# Designing a minibinder against a MarR family regulator

The target is a DNA-binding transcriptional regulator of the MarR family, from Actinomycetospora. The site is a mostly helical surface with adjoining loops, rich in charged and polar side chains. The binder is a three-helix protein of 75 residues.

Target sequence: MTGDDDRKAGSGETDGAGRGRGRPTTPDRLRGAPGFLARRLYQAYAAAWLRHVDTTLTGPQFAVLTAVREYPEVDQGSLAASVALDRSTMADVCKRLEDRALIRRDTAPSDGRRKLLSMTDQGSALLDDVTAKVARLNADLMGVPDGAADSDGELAGLLGELDRLCSRWEKVAEG

Starting binder sequence: SEEERERRFEIGWSELLQFRQVFRRGAKKGNPKAIELLKIADEIYALYEAGDIDAFLESLEKYEDEFFDFKFGEL

Predicted structure:
Amino acid sequence: MTGDDDRKAGSGETDGAGRGRGRPTTPDRLRGAPGFLARRLYQAYAAAWLRHVDTTLTGPQFAVLTAVREYPEVDQGSLAASVALDRSTMADVCKRLEDRALIRRDTAPSDGRRKLLSMTDQGSALLDDVTAKVARLNADLMGVPDGAADSDGELAGLLGELDRLCSRWEKVAEG
Amino acid sequence: SEEERERRFEIGWSELLQFRQVFRRGAKKGNPKAIELLKIADEIYALYEAGDIDAFLESLEKYEDEFFDFKFGEL
Repeated sequence: MTGDDDRKAGSGETDGAGRGRGRPTTPDRLRGAPGFLARRLYQAYAAAWLRHVDTTLTGPQFAVLTAVREYPEVDQGSLAASVALDRSTMADVCKRLEDRALIRRDTAPSDGRRKLLSMTDQGSALLDDVTAKVARLNADLMGVPDGAADSDGELAGLLGELDRLCSRWEKVAEG
Repeated sequence: SEEERERRFEIGWSELLQFRQVFRRGAKKGNPKAIELLKIADEIYALYEAGDIDAFLESLEKYEDEFFDFKFGEL
């Protein structure tokens, strides 16, 4: 029971709650934990989004609008996987976007169970505005100076690794 | 403020849907905690469907940390 004494014997800080001491830093055990880092990264990105992008259009809503513009008239169910949503979540997000007049949902002529998605003019205009803000935010978040080229491919490489991690973690989560 | 409440709603609503997606996956595999959290999350979503936005936000705030802990593997 003496390990803590070795680091802070008689003079050091031992808790992070005290006001009269320096601020605690992330413990090493958490700094190396993938789940903690993922939550920390998610929360930091969410805060940056709120501050710098349209706060009434959220990440999942933005992803769905992006996919609808890219794949017009594709049915709701077929599009869900492309934006990392299950069918129930996709239906809820699409209903919300329809209620906001950002997309239209039409029953497919050949199959009454399929909902075809298309952009409204309002949706397209909002998506344009948010896309520009997101691009600026992402450059700042990834450390690319304004106007600088990614000359060594460092940003592209980092994004590629992140994408590979997403795929790996999704596969593990599926079992 | 009203503007602040609207922002909190959209963020919370989108987060709740993502939590429910994670909980559905866990419940499908028989995880008892996921089954419990899915029930709670569905009850919170029903408040939104009933138009009770204040109750929705209060309930979500109450469970947010537990939802995040499960989503990121801290439970």

The binder's first helix runs from the target's Thr55 loop, past Arg96 and Asp92, to Asp86. Its third helix lies against the target's Arg39 and Tyr42.

All structures here are predictions, and every binding outcome is computed from their interfaces rather than measured. Each mutant carries edits to the incumbent, the best binder so far, and is compared with it.

## Gln21Ser and Lys29Arg

With Gln21Ser and Lys29Arg, the mutant is less likely to bind, by the model. Gln21 packs against the target's Leu85 and Asp86, and hydrogen bonds to Thr89 and the backbone of Ala84 and Asp86. The shorter serine keeps only a bond to Asp86. Arg29 also loses the lysine's hold on the target's Ala173 and Glu174. Either loss could be responsible, and the starting design remains the incumbent.

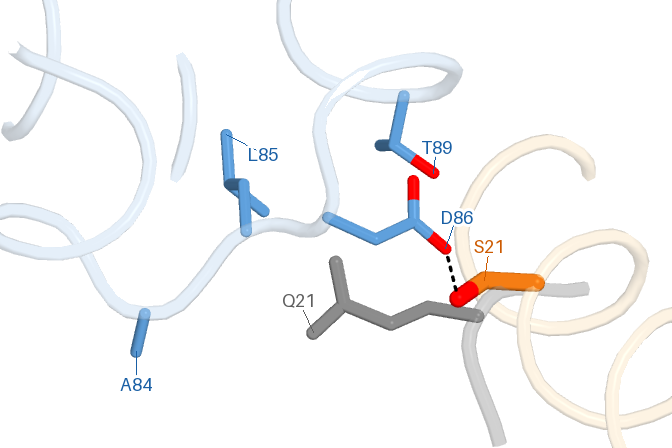
Gln21Ser beside the target's Ala84, Leu85, Asp86 and Thr89, with the old side chain gray, the new one orange and target residues blue. Only one of the repeated predictions is pictured each time, with dashes for its possible hydrogen bonds; the discussion ignores those that don't recur across predictions.

## Glu6Gly and Leu17Asn

Glu6Gly with Leu17Asn is expected to reduce affinity sharply. The model cannot place this mutant reliably, so only the old contacts offer clues. Glu6 merely grazes the target's Thr56, while Leu17 packs against its Thr89 and Asp92. Asparagine offers less nonpolar surface, and glycine may loosen the helix. Both edits are dropped.

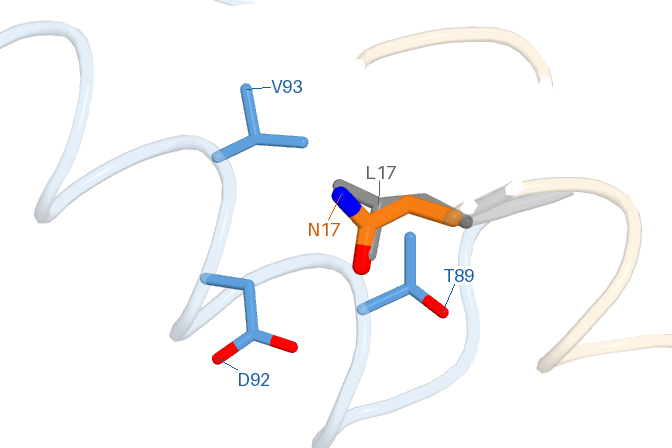
Leu17Asn near the target's Thr89, Asp92 and Val93.

## Arg7Lys and Asn31Asp

The mutant carrying Arg7Lys and Asn31Asp is more likely to bind, by the model, and becomes the incumbent. Arg7 rests on the target's Thr55. Lysine extends that contact to Asp54 and Thr56 and forms a salt bridge with Asp54. Binder position 31, in a loop, has no stable contact before or after, so the lysine is the likelier contributor, although it is not tested alone.

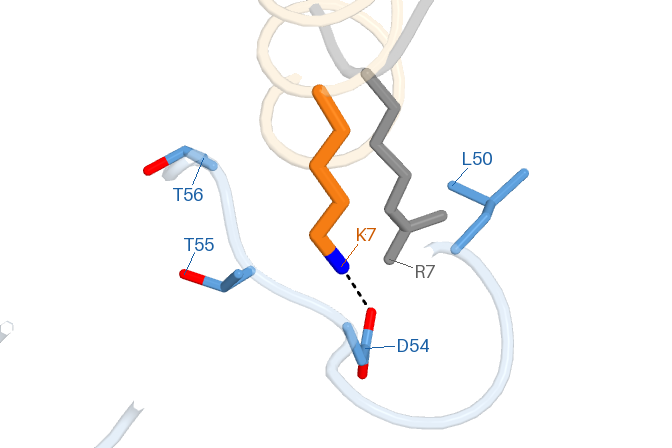
Arg7Lys beside the target's Leu50, Asp54, Thr55 and Thr56.

## Glu10Phe, Trp13Arg and Phe68Asn

Together, Glu10Phe, Trp13Arg and Phe68Asn are expected to reduce affinity greatly, and the incumbent stays. No dependable pose emerges. Glu10 pairs with the target's Arg96 and Arg100 and hydrogen bonds to Gln61, roles that phenylalanine cannot fill. Trp13 covers the target's Asp92, Val93 and Arg96, where an arginine could meet like charge. Asn68 gives up the ring that lies against the target's Tyr42. Any of these changes might be costly.

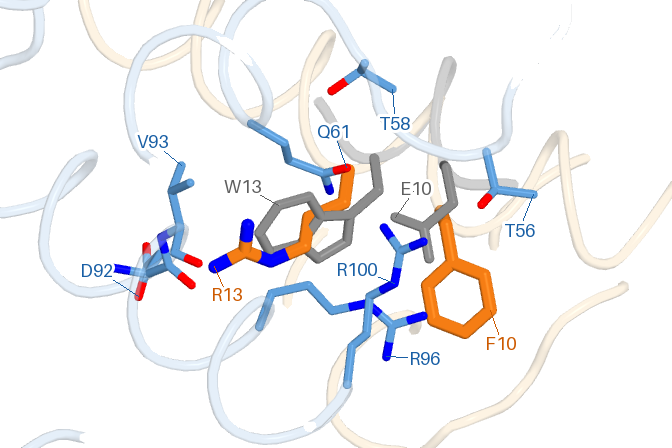
Glu10Phe and Trp13Arg, laid onto the earlier pose, near the target's Gln61, Asp92, Val93, Arg96 and Arg100.

## Leu17Met and Arg24Glu

Leu17Met and Arg24Glu make binding much less likely, by the model, and are discarded. Arg24 forms a salt bridge with the target's Asp86 and a hydrogen bond to Thr89. Glutamate instead puts a negative charge close to Asp86, which suggests repulsion. Met17 still packs against the target's Asp92 but loses Thr89.

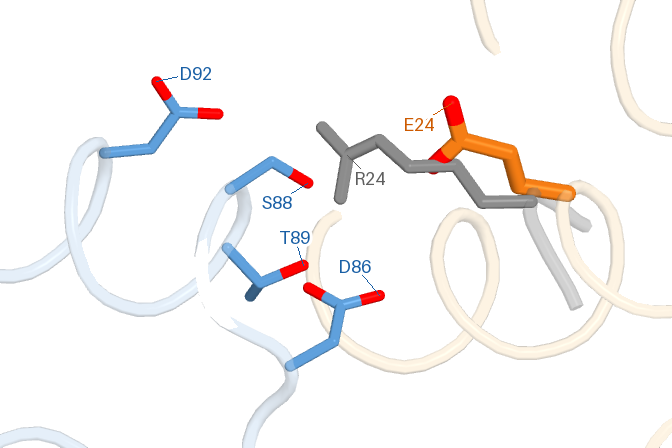
Arg24Glu near the target's Asp86, Ser88, Thr89 and Asp92.

## Lys7Glu and Glu15Asp

A large reduction in affinity is expected from Lys7Glu with Glu15Asp, so neither is kept. The binder's placement becomes uncertain. Reversing the charge of Lys7 removes its means of pairing with the target's Asp54 and may repel that residue. Glu15 only brushes the target's Tyr42, though aspartate is also less suited to a helix.

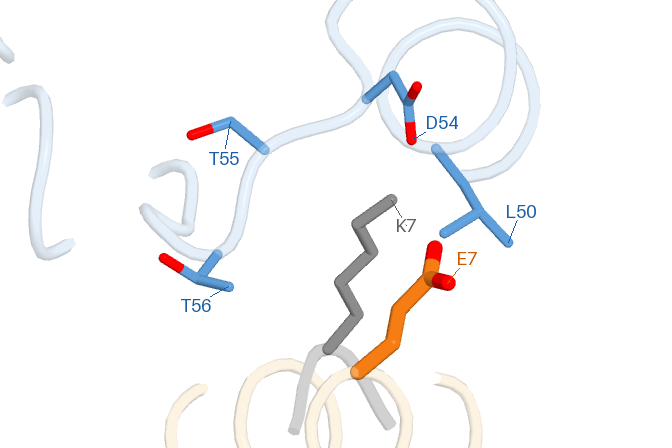
Lys7Glu, laid onto the earlier pose, beside the target's Asp54, Thr55 and Thr56.

## Leu17Gln and Arg24Asn

By the model, the Leu17Gln and Arg24Asn mutant is far less likely to bind. Gln17 only skims the target's Thr89 and Asp92, where leucine packs. The short, neutral Asn24 makes no lasting contact, forfeiting the salt bridge to the target's Asp86. A new hydrogen bond from the binder's Glu15 to the target's Tyr42 evidently does not compensate. The incumbent stands.

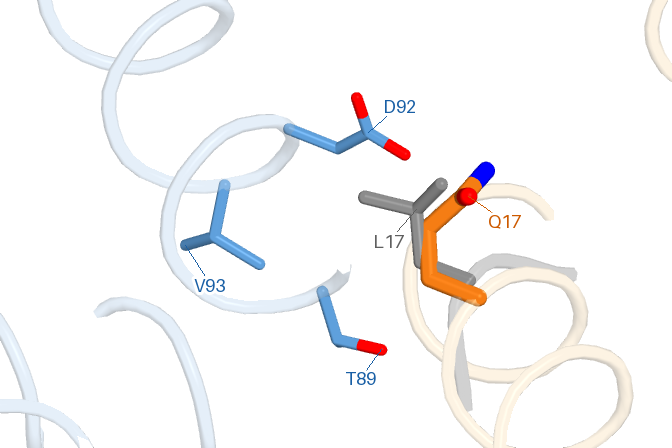
Leu17Gln near the target's Thr89, Asp92 and Val93.

## Arg24Phe and Tyr48Met

Combining Arg24Phe with Tyr48Met is expected to reduce affinity markedly, and the pair is set aside. The model finds no convincing pose. Phenylalanine has neither a charge for the target's Asp86 nor a hydrogen bond donor for Thr89. Tyr48, on the second helix, has only marginal contact with the target's Arg96, making position 24 the stronger suspect.

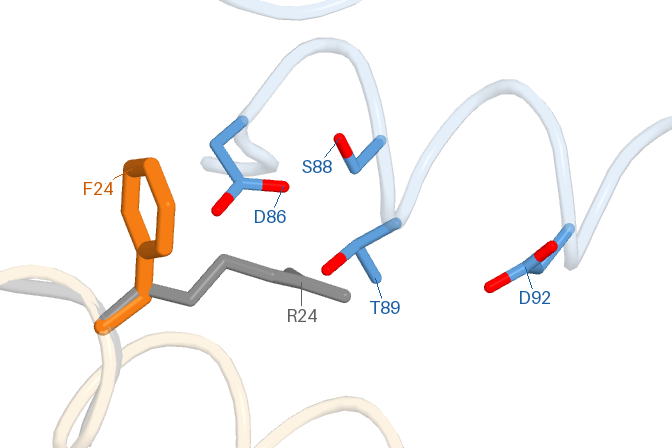
Arg24Phe, laid onto the earlier pose, near the target's Asp86, Ser88 and Thr89.

## Ile11His, Gln18Glu and Leu75Ser

Ile11His, Gln18Glu and Leu75Ser are expected to enhance affinity, and all pass into the new incumbent. Ile11 makes only glancing contact with the target's Leu50 and Thr58. Histidine packs against both and hydrogen bonds to the backbone of Thr55, so a ring with polar nitrogens seems to suit this partly polar spot. Glu18 rests on the target's Pro60 as glutamine does, and position 75 has no stable contact in either form. His11 is the most visible gain, but its share is not isolated.

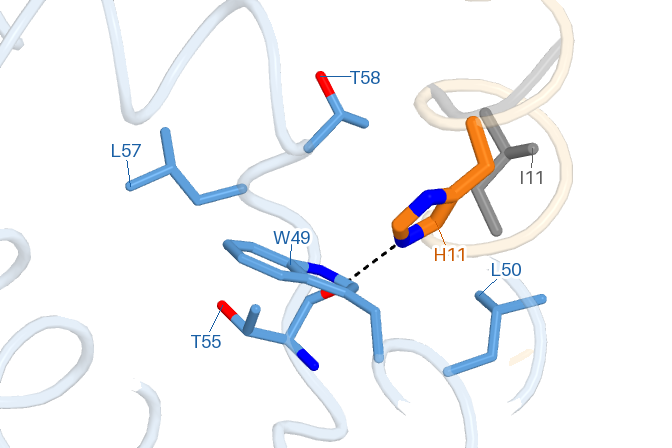
Ile11His among the target's Trp49, Leu50, Thr55, Leu57 and Thr58.

## Glu6Asp and Arg24Lys

The mutant with Glu6Asp and Arg24Lys is much less likely to bind, by the model, and is not retained. Both edits preserve charge, yet no reliable pose results. In the incumbent, Glu6 packs against the target's Thr56, and Arg24 engages its Asp86, Ser88 and Thr89. Lysine may lack the reach and spread of hydrogen bond donors that arginine provides, while aspartate may fall short of Thr56.

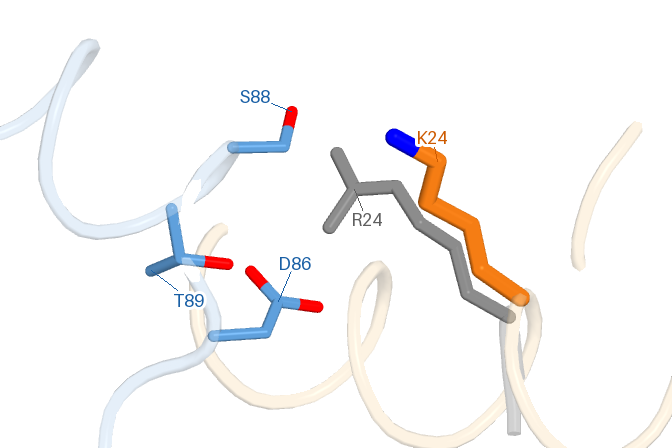
Arg24Lys, laid onto the earlier pose, beside the target's Asp86, Ser88 and Thr89.

## Gln21His and Ser75Phe

Affinity is expected to fall steeply with Gln21His and Ser75Phe. His21 still bonds to and packs against the target's Asp86, but loses Ala84, Leu85 and Thr89. The binder's nearby Arg24 also loses its salt bridge and its bond to Thr89, suggesting that the ring disturbs the local network. Phe75 gains contact with the target's Gly35, apparently to little benefit. The incumbent is unchanged.

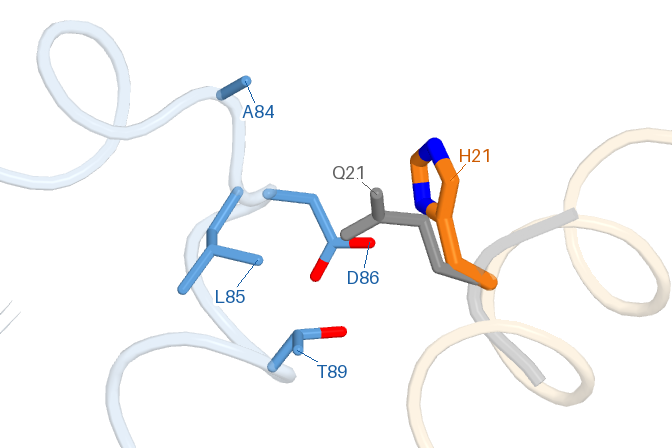
Gln21His beside the target's Ala84, Leu85, Asp86 and Thr89.

## Glu10Ala, Phe68Ile and Lys71Arg

Glu10Ala, Phe68Ile and Lys71Arg leave the mutant far less likely to bind, by the model, and none is adopted. Its position on the target is unresolved. Alanine cannot form Glu10's salt bridges to the target's Arg96 and Arg100 or its bond to Gln61. Isoleucine removes an aromatic face from beside the target's Tyr42, which Lys71 touches only lightly. Positions 10 and 68 again change together, so their effects cannot be separated.

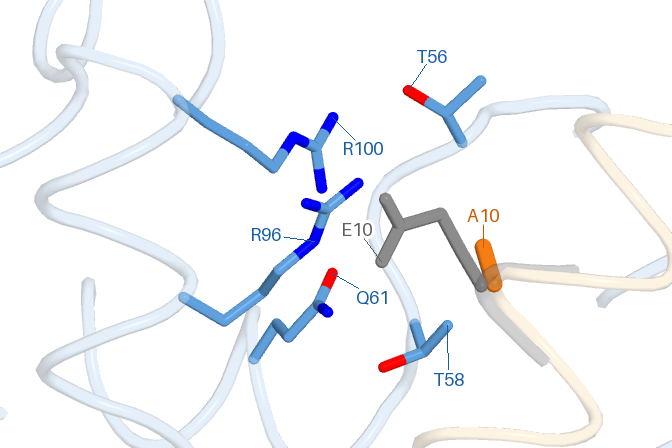
Glu10Ala, laid onto the earlier pose, near the target's Thr56, Gln61, Arg96 and Arg100.

## Phe9Asp, Glu15Val and Gln21Leu

The combination of Phe9Asp, Glu15Val and Gln21Leu is expected to reduce affinity substantially and is dropped. Leu21 packs against the target's Leu85, Asp86 and Thr89 but makes none of glutamine's hydrogen bonds, so filling the space may not be enough. Asp9 loses a faint contact with the target's Arg96, and Val15 remains peripheral. Contacts shift elsewhere too, with the binder's His11 losing its backbone bond.

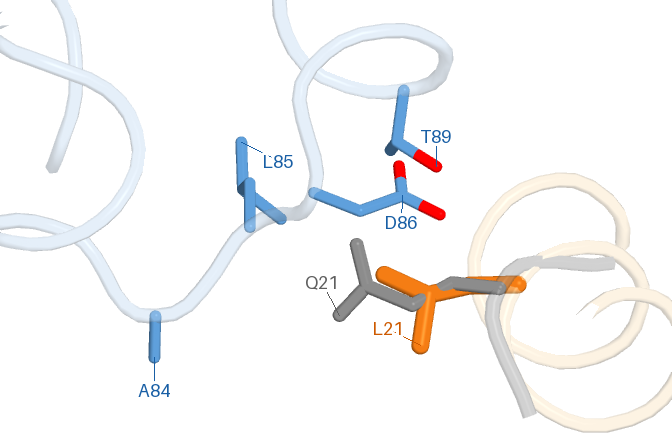
Gln21Leu beside the target's Ala84, Leu85, Asp86 and Thr89.

## Phe19Ala and Arg25Tyr

With Phe19Ala and Arg25Tyr, binding becomes more likely, by the model, and this mutant takes over as the incumbent. The edited residues' contacts do not explain why: position 19 has no stable contact, and Tyr25 loses arginine's slight touch on the target's Ala173 and Glu174. The effect may be indirect, since the binder's Lys29 gains a bond to the target's Glu174 backbone, while its Tyr45 and Phe68 gain packing against the target's Asp92 and Arg39, respectively.

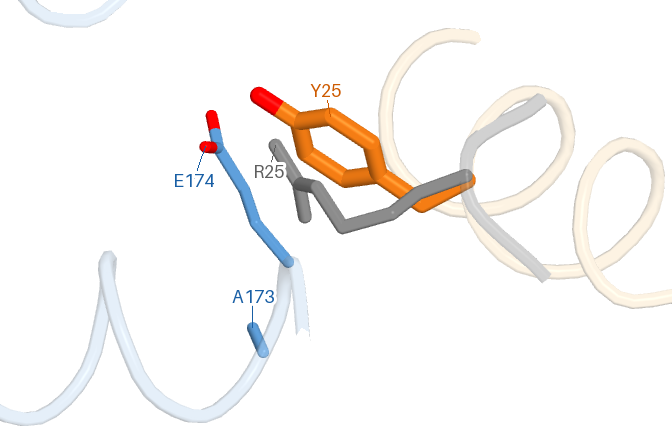
Arg25Tyr near the target's Ala173 and Glu174.

## Glu10Pro and Tyr48Phe

Glu10Pro with Tyr48Phe is expected to reduce affinity severely, so the incumbent holds. The model settles on no trustworthy pose. Proline removes the carboxylate that pairs with the target's Arg96 and Arg100, and may also kink the binder's first helix. Tyr48Phe only removes a hydroxyl from a residue at the fringe of the interface, so it seems the lesser cause.

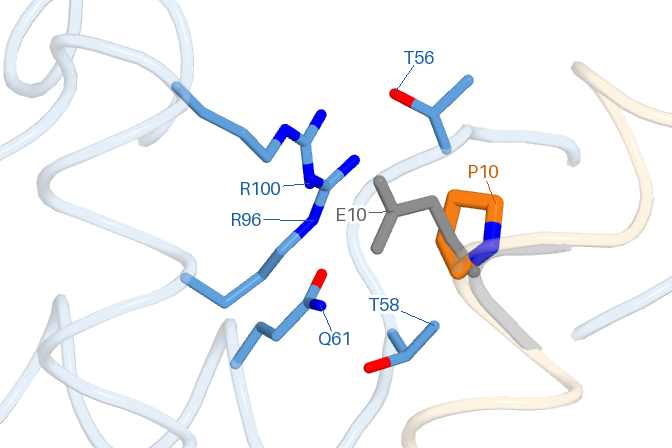
Glu10Pro, laid onto the earlier pose, near the target's Thr56, Gln61, Arg96 and Arg100.

## Glu15Tyr and Lys71Glu

The Glu15Tyr and Lys71Glu mutant is about as likely to bind as the incumbent, by the model, and does not replace it. Both original residues only graze the target's Tyr42. Tyr15 does the same, and Glu71 makes no stable contact. These edge positions appear to tolerate considerable changes in chemistry.

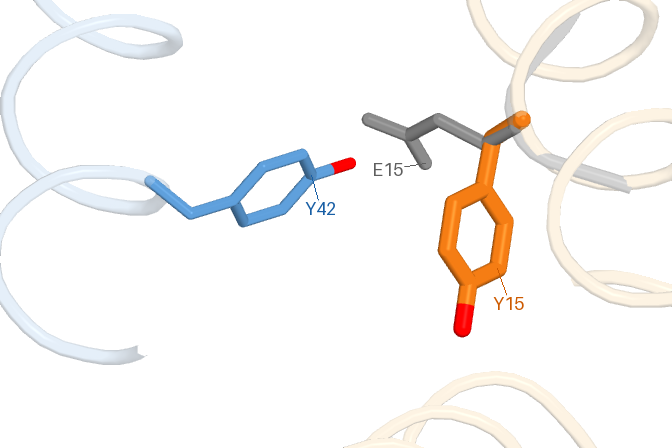
Glu15Tyr near the target's Tyr42.

## Arg24Glu and Phe72Leu

Arg24Glu and Phe72Leu are expected to bring a major reduction in affinity, and both are discarded. No credible pose is found. Glu24 would again face the target's Asp86 with like charge. Phe72 packs against the target's Arg39 and Tyr42, which leucine may cover less well, but the charge reversal could account for the result by itself.

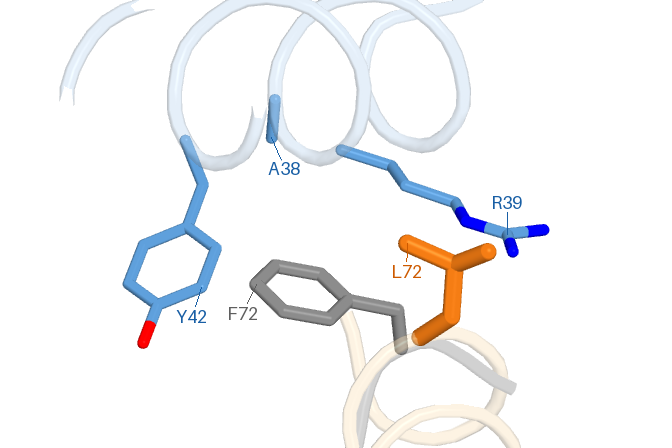
Phe72Leu, laid onto the earlier pose, beside the target's Ala38, Arg39 and Tyr42.

## Glu15Ala, Leu17Arg and Phe72Leu

By the model, Glu15Ala, Leu17Arg and Phe72Leu make the mutant much less likely to bind, and the incumbent remains. Placement is again uncertain. Arginine might in principle pair with the target's Asp92, but it replaces the compact leucine packed against Thr89 and Asp92 and may crowd that spot. Losing the Phe72 ring could contribute, whereas Glu15 has little contact to lose.

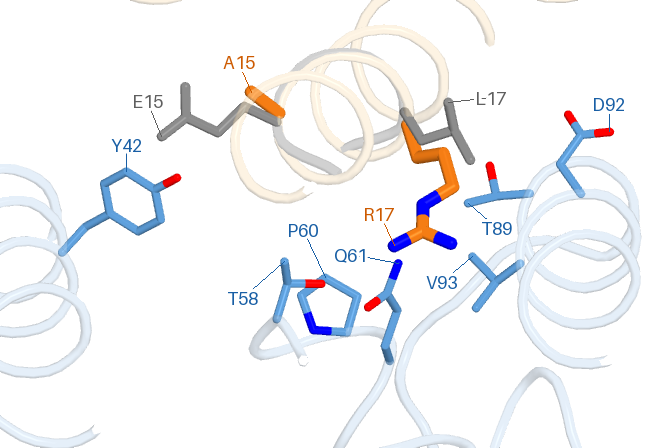
Leu17Arg and Glu15Ala, laid onto the earlier pose, near the target's Tyr42, Pro60, Thr89 and Asp92.

## The resulting design

The best design is the incumbent established by Phe19Ala and Arg25Tyr, which also carries Arg7Lys, Asn31Asp, Ile11His, Gln18Glu and Leu75Ser. Its interface is predicted with confidence, and it is far more likely to bind than the starting design, by the model.

Final binder sequence: SEEEREKRFEHGWSELLEARQVFRYGAKKGDPKAIELLKIADEIYALYEAGDIDAFLESLEKYEDEFFDFKFGES

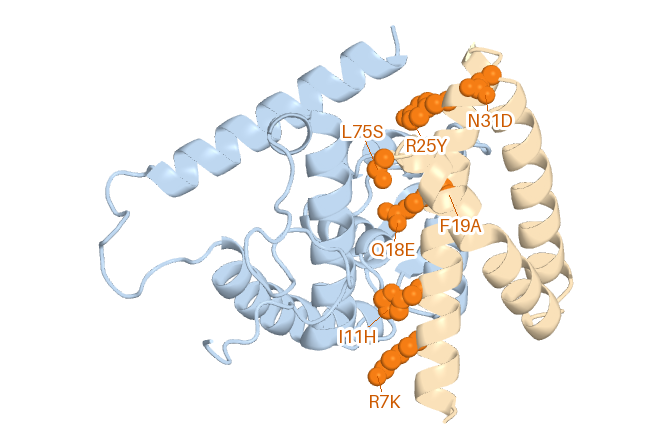
The whole final complex, with the target pale blue, the binder pale orange and side chains that differ from the start as orange spheres.

## What this target wants from a binder

The predictions favor a first helix whose charges complement the target's: Lys7 facing the target's Asp54, Glu10 facing Arg96 and Arg100, and Arg24 facing Asp86. The binder's Arg20 also pairs with the target's Asp92, though it is never edited.

Between these charges, the model favors side chains that both pack and hydrogen bond: His11 at the target's Thr55 loop and Gln21 at its Asp86 loop. The unedited Ser14 plays a similar role at the target's Thr58. Nonpolar packing comes from the binder's Trp13 and Leu17 around the target's Asp92, and from Phe68 and Phe72 against its Arg39 and Tyr42. Binder positions 15 and 71 look more forgiving.

The predictions argue against acidic residues at binder positions 7 and 24, and against removing the acid at 10. Every mutant that replaces Leu17, Gln21 or Arg24 also fares worse, even with lysine at 24. Because edits always come in groups, these preferences are inferences, firmest where different substitutions at one position agree.